# Mutating a minibinder against a Knr4/Smi1-like domain-containing protein

Target, from the Terrabacteria group: MSVKDIIKKIKDMPNCLVFPPDGVPKTEGNLELPADVQDFYEVCGGVKLFQNADYKINIVPPQEFIMANPMIVGEKCESDISSYWYIVADDGNGEFLTIDLGGNRKGRCYDSFYDRHGVVGDSKIIAFSFTELLDRLIQNEGQYWYWLNEHFNLGDAYDEID

Starting minibinder: SRFIELMKEAKEEVNRRLDEVPLHISEEEVAEGYADLTSYVDDFLMEELGLDSPDEFNDFERDAILHLFRYILRMLEWKKMGEGNKIRRR

Co-folded model of the target and the binder:
């Protein structure tokens, strides 16, 4: 299912909102966006999912798709792999999910909640593409974060770092 | 890698010690806790890796360690503000 098909589905979902397009995000150093992320922002300016649920989640507008480290920790951390992580989602309560724009990791999505963001061993991979992330969030239906269930394991961002 | 596994071990011990820190600590207690916990992390990593000085960490290692240090500071600041029990949804 394409990102465009998923957006059409969201428009028909109760308690979910699709915002009009407002440009494609800009990255530092002209890092290339994953194609599905670019496709998403060409047709909408973010979505809000399950706004009446305990575990609501939003895909950020393009102007909030920014480097994670300055927002979450106040510094860029340029030598760490997390320097390539960009905010892609938020819970409306100051917690974030991120997407990796770095090299071979491009498209991976991570749990970047405040007590876990960028910490070795606590940076769960929650999807391998933006499209997969969006699909998993929709299937989760505003229930408890799917990546924190005991059966979930896609690995950690740092597992293959030498 | 060995460094990554040691970082996981360091984080577990840091969390165990943070759980013992009370809420509403003073600015001075934040500074003391930060110094104590960051010294633990440096000492543990240097000992386990057979290093004599923090200068021997490479750039990635140094930034990963500093990321853990910033986590330590954030947790101690939450304790000072009385918000160390803010709901972290599991």
């Amino acid at each position: 299912m394409s990102v465009k098909d998923i957006i059409k589905k969201i428009k028909d979902m109760p308690n979910c909102l699709v915002f009009p397009p407002d440009g494609v995000p800009k990255t530092e150093g002209n890092l290339e966006l994953p194609a599905d992320v670019q496709d998403f922002y060409e047709v909408c300016g973010g979505v809000k999912l399950f706004q009446n649920a305990d575990y609501k989640i939003n895909i950020v507008p393009p102007q909030e798709f920014i480097m994670a480290n300055p927002m979450i920790v106040g510094e860029k951390c340029e030598s760490d792999i997390s320097s390539y992580w960009y905010i892609v989602a938020d819970d409306g309560n100051g917690e974030f999910l991120t997407i990796d724009l770095g090299g071979n990791r491009k498209g991976r999505c991570y749990d970047s909640f405040y007590d876990r963001h960028g910490v070795v061993g606590d940076s769960k991979i929650i999807a391998f593409s933006f499209t997969e992330l969006l699909d998993r969030l929709i299937q989760n239906e505003g229930q408890y974060w799917y990546w924190l269930n005991e059966h979930f394991n896609l690995g950690d961002a740092y597992d293959e770092i030498d | 890698s060995r460094f990554i596994e040691l970082m996981k071990e360091a984080k577990e011990e840091v969390n165990r010690r943070l759980d013992e820190v009370p809420l509403h600590i003073s600015e001075e207690e934040v500074a003391e806790g930060y110094a104590d916990l960051t010294s633990y992390v440096d000492d543990f990593l240097m000992e386990e890796l057979g290093l004599d000085s923090p200068d021997e960490f490479n750039d990635f290692e140094r930034d990963a360690i500093l990321h853990l240090f910033r986590y330590i500071l954030r947790m101690l600041e939450w304790k000072k503000m009385g918000e160390g029990n803010k709901i972290r949804r599991r």

The site is mostly loops, where the target's acidic E75, D80, D115 and D122 accompany hydrophobic V119, V120, Y158 and I161. The binder meets it chiefly with helices 1 and 3.

Nothing here is measured: all structures and effects on binding are computed. Each design mutates the binder and is compared with the baseline, the best design so far.

## R to H at position 89

Q: Can this mutation be regarded as beneficial for engaging the target?

A: No, it is predicted to be inconsequential, and the baseline stays. This loop arginine only grazes target R116, and histidine finds no steady partner, so little seems to be at stake.

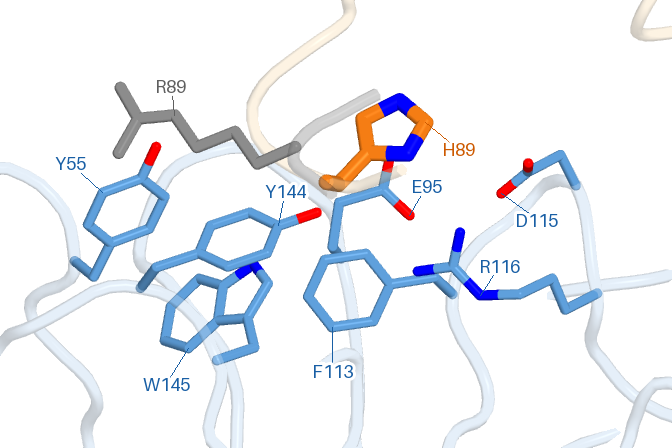
R (gray) to H (orange) at position 89, with target residues including R116 and Y144 in blue. In every panel, a dashed line is a polar contact in that particular model; some don't hold up in repeat predictions, and the text doesn't count them.

## M to H at position 7

Q: True or false: this variant binds less tightly than the baseline.

A: True, it is predicted to bind far less tightly and is dropped. M7 in helix 1 rests against target V120. Histidine yields no reliable pose, perhaps because a polar ring suits that hydrophobic contact poorly.

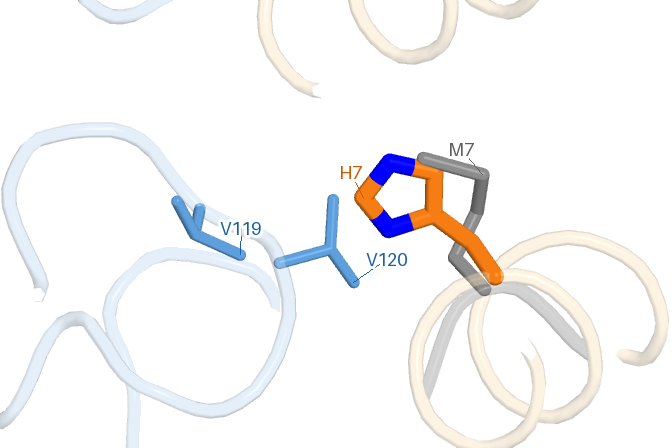
M to H at position 7, overlaid on the baseline pose, with target V119 and V120.

## A to Y at position 64

Q: If this variant were made, would it lose grip?

A: Yes, its predicted grip loosens greatly, so alanine stays. A64 in helix 3 just brushes target D80 and V120. Tyrosine leaves the pose uncertain; its rigid ring may not fit.

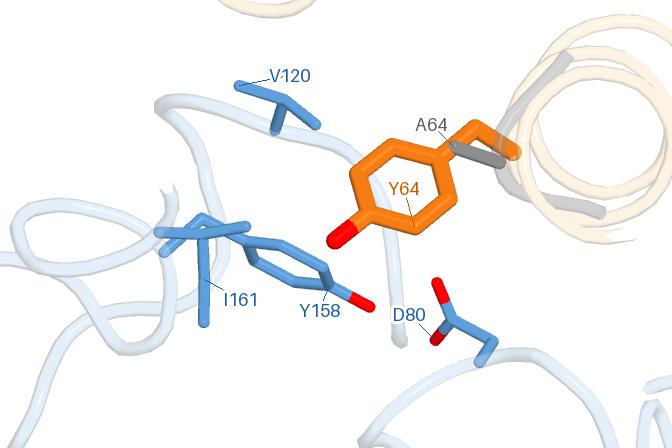
A to Y at position 64, with target D80, V120, Y158 and I161.

## I to H at position 4

Q: True or false: this mutation makes a weaker binder.

A: True, modelled binding weakens, and isoleucine stays. I4 in helix 1 nestles against target V120, Y158 and I161. Histidine gives no dependable pose, plausibly because it matches this greasy patch poorly.

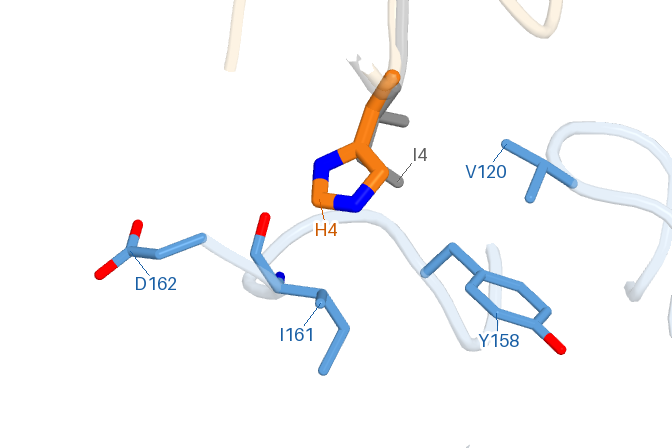
I to H at position 4, overlaid on the baseline pose, with target V120, Y158 and I161.

## K to T at position 8

Q: What happens to binding if we go with threonine?

A: It is predicted to weaken, so lysine stays. K8 in helix 1 lies along target V120 and G121 and forms a salt bridge with D159. Short, neutral threonine probably cannot do both, though its pose is uncertain.

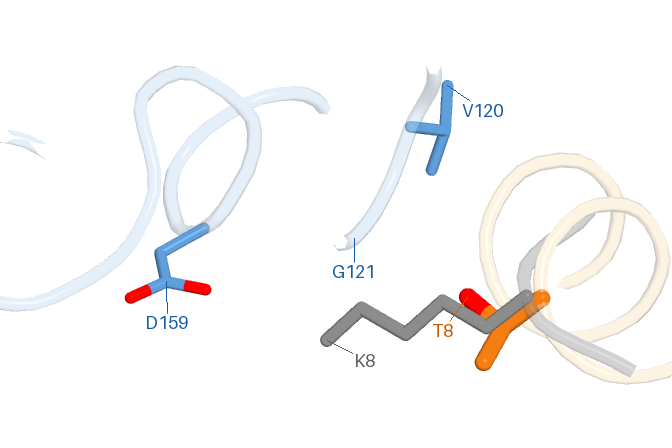
K to T at position 8, with target V120, G121 and D159.

## R to H at position 70

Q: Can this mutation be considered beneficial?

A: Yes, the predicted benefit is large, making this the baseline. In helix 3, arginine's salt bridge with target E75 becomes a hydrogen bond, and histidine adds packing against target V73. The compact ring may let the helix settle closer: binder D63, L66 and H67 also gain contacts.

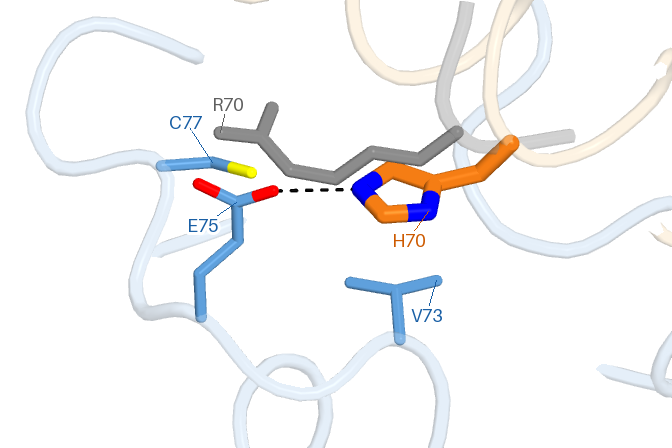
R to H at position 70, with target V73, E75 and C77.

## Y to A at position 71

Q: Would this variant lose grip on the target?

A: No, its predicted grip tightens, and it becomes the baseline. Tyrosine in helix 3 touches target D115 and V119; alanine keeps only D115. Binder F60 and D63 lose some contacts, but binder H67 now reaches target N69, H117 and V119, perhaps because removing the ring makes room.

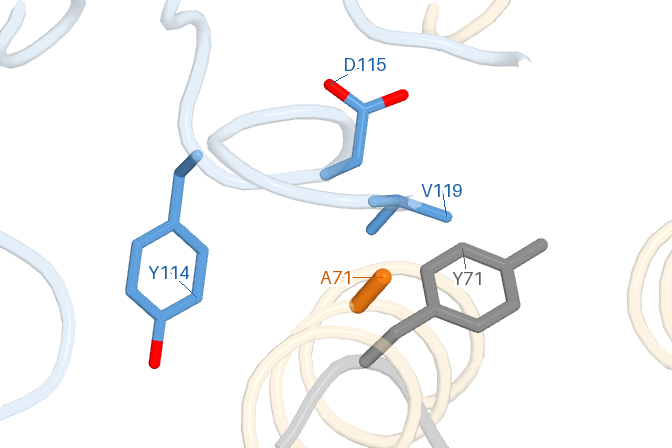
Y to A at position 71, with target Y114, D115 and V119.

## R to V at position 74

Q: True or false: this mutation weakens the binder.

A: False, it is predicted to bind more strongly, and valine is carried forward. Arginine contacts target Y114, whereas valine meets both Y114 and D115. Binder H70 also reaches target Y114, suggesting that a short, nonpolar side chain seats helix 3 better.

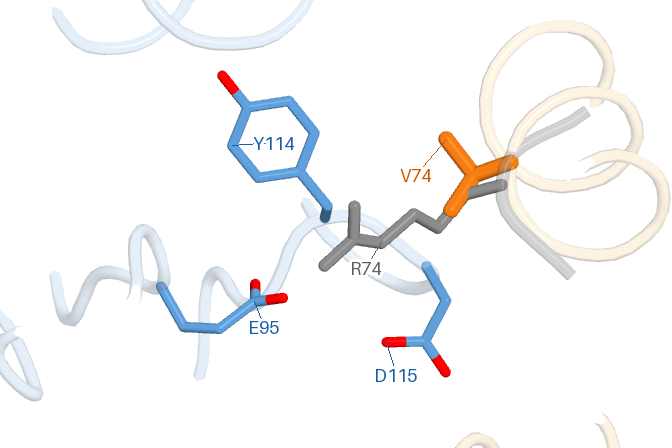
R to V at position 74, with target E95, Y114 and D115.

## A to G at position 64

Q: What happens to binding with glycine here?

A: Predicted binding gets much weaker, so alanine stays. Its light touch on target V120 gives way to an uncertain pose. Glycine's flexibility may destabilize helix 3.

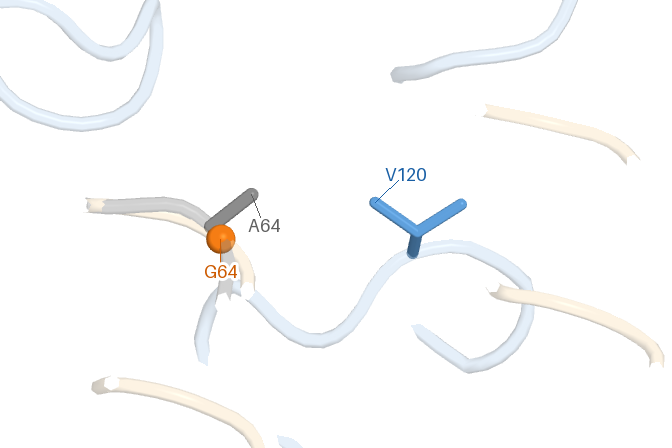
A to G at position 64, overlaid on the baseline pose, with target V120.

## A to M at position 64

Q: Can methionine be regarded as beneficial here?

A: No, it is computed to be inconsequential and is not kept. Where alanine grazes target V120, flexible methionine packs against V120 and Y158. Binder F60, however, loses target D80 and Y158, which may cancel the gain.

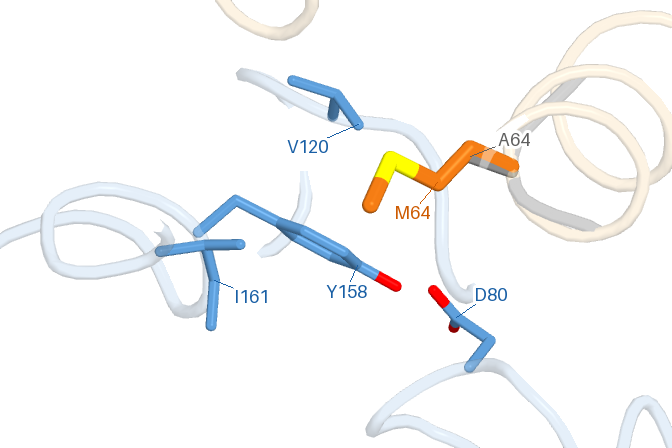
A to M at position 64, with target D80, V120 and Y158.

## S to M at position 1 and F to L at position 60

Q: True or false: this variant binds less tightly than the baseline.

A: True, predicted binding is far weaker, and neither mutation is kept. Terminal S1 makes a backbone hydrogen bond with target I161 and touches D162; F60 in helix 3 meets target D80, Y158 and I161. The variant has no trustworthy pose, and either mutation could be responsible.

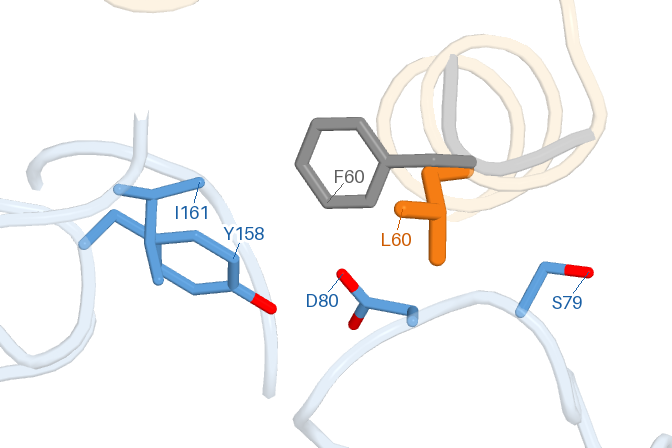
F to L at position 60, overlaid on the baseline pose, with target D80, Y158 and I161.

## R to P at position 89 and R to N at position 90

Q: If this variant were made, would it lose grip?

A: No, its expected grip is about the same, and the baseline stands. Position 89 trades a faint contact with target Y144 for faint ones with F113 and W145. Position 90 swaps a backbone hydrogen bond to target R116 for packing against F113. The binder's tail appears tolerant.

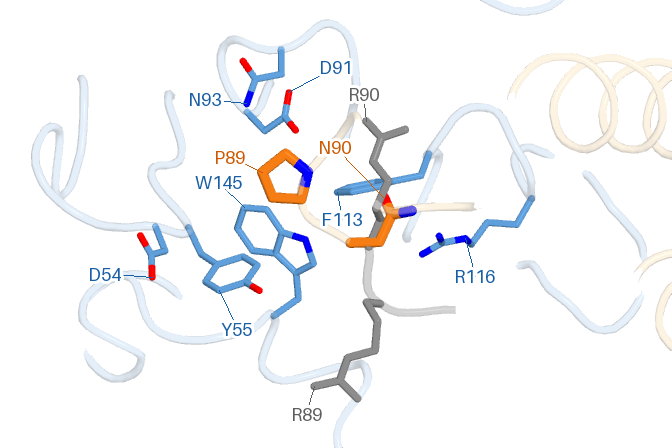
R to P at position 89 and R to N at position 90, with the old binder overlaid on the new pose beside target F113, R116 and W145.

## K to F at position 11

Q: True or false: phenylalanine makes a weaker binder.

A: True, it is predicted to be far weaker, so lysine stays. K11 in helix 1 touches target V119 and forms a salt bridge with D122. The variant docks differently, with phenylalanine on target L17, V18, F19 and P20, suggesting that the charge pair helps hold the original pose.

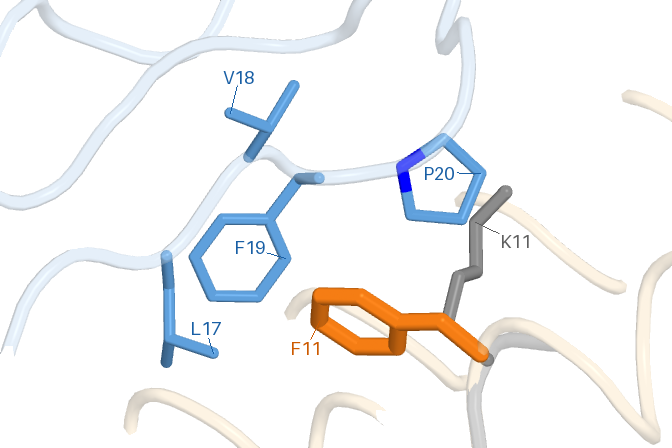
K to F at position 11, with the old binder overlaid on the new pose beside target L17 through P20.

## M to K at position 75 and W to Y at position 78

Q: What happens to binding if we go with both?

A: It is predicted to improve, and both join the baseline. In helix 3, lysine packs against target D115, which methionine only skims, and may complement its charge. Tyrosine retains tryptophan's contact with D115 and adds a hydrogen bond to target E95. Binder N15 also gains one to target D122. Neither mutation can be credited alone.

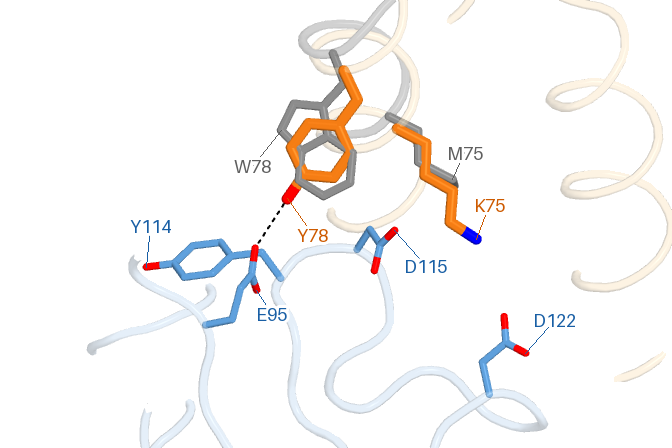
M to K at position 75 and W to Y at position 78, with target E95 and D115.

## R to M at position 88

Q: Can this mutation be called beneficial?

A: No, predicted binding barely shifts, and arginine stays. Both side chains rest on target Y55 from the binder's tail; methionine's added contact with target D54 apparently matters little.

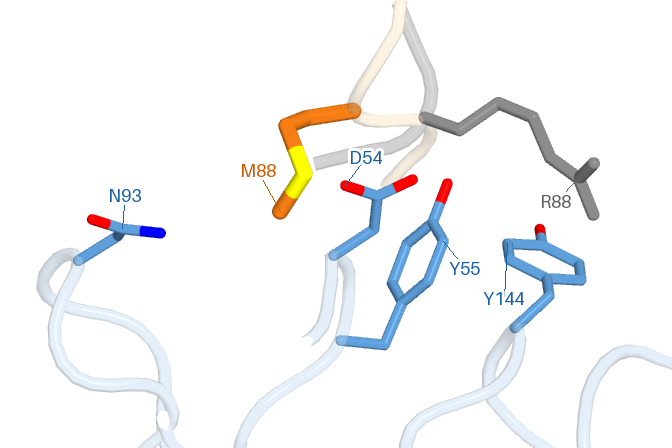
R to M at position 88, with target D54 and Y55.

## H to I at position 67

Q: True or false: this variant binds less tightly.

A: False; modelled binding is roughly equal, and histidine stays. Isoleucine in helix 3 gives up hydrogen bonds to target N69 and S82 and contact with H117, but keeps C77, G118 and V119 and adds D80. Packing may compensate for the lost bonds.

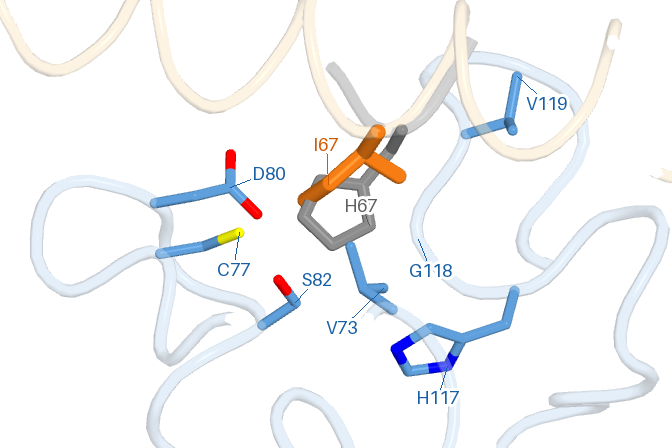
H to I at position 67, with target C77, D80, G118 and V119.

## I to L at position 4 and L to V at position 68

Q: Would this variant lose grip?

A: Yes, its predicted grip loosens sharply, and both mutations are dropped. I4 fits against target V120, Y158 and I161, while L68 in helix 3 scarcely reaches target V119. No convincing pose emerges. Both replacements are hydrophobic, so shape may matter, at either position.

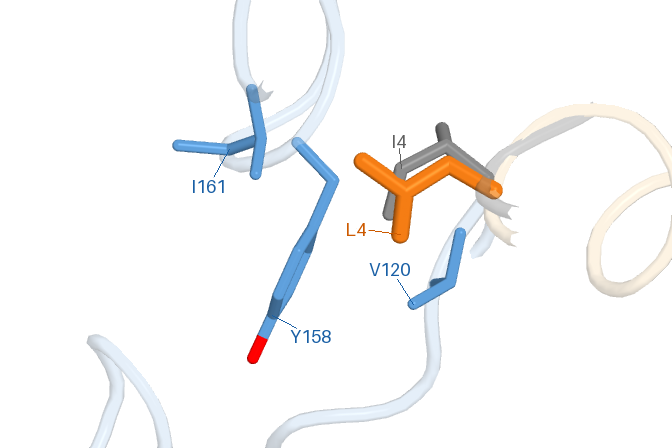
I to L at position 4, overlaid on the baseline pose, with target V120, Y158 and I161.

## F to S at position 60

Q: True or false: serine makes a weaker binder.

A: True, computed binding is far weaker, and phenylalanine stays. Its ring lies against target D80 and Y158. Small, polar serine probably cannot fill that space, and the pose is unresolved.

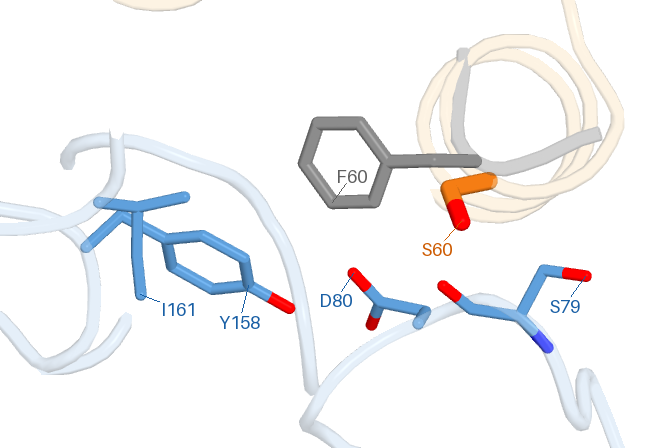
F to S at position 60, overlaid on the baseline pose, with target D80 and Y158.

## What this target wants

The best design carries H70, A71, V74, K75 and Y78. It has a confidently modelled interface and is predicted to bind far better than the start.

Its sequence: SRFIELMKEAKEEVNRRLDEVPLHISEEEVAEGYADLTSYVDDFLMEELGLDSPDEFNDFERDAILHLFHAILVKLEYKKMGEGNKIRRR

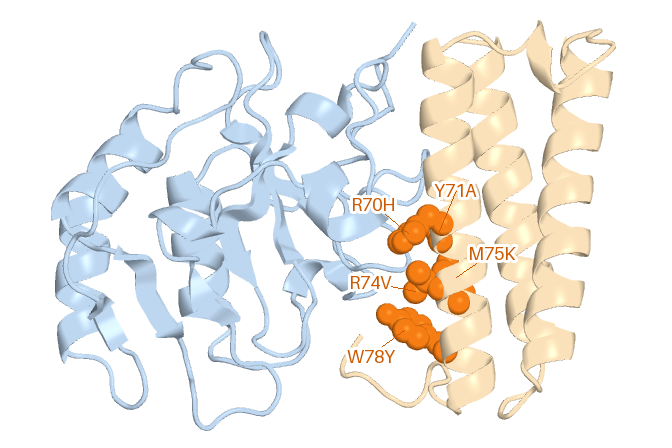
The final complex, with the target pale blue, the binder pale orange and mutated side chains as orange spheres.

On binder helix 1, the predictions favor hydrophobic I4 and M7 against target V120, and lysines at 8 and 11 paired with target D159 and D122.

On helix 3, they favor aromatic F60 against target Y158, histidine at 70 beside target V73, compact residues at 71 and 74, and K75 together with Y78 near target D115 and E95. Position 64 accepts alanine or methionine, 67 accepts histidine or isoleucine, and the tail tolerates the mutations tried.

They argue against histidine at 4 or 7, threonine at 8, phenylalanine at 11, serine at 60, and glycine or tyrosine at 64.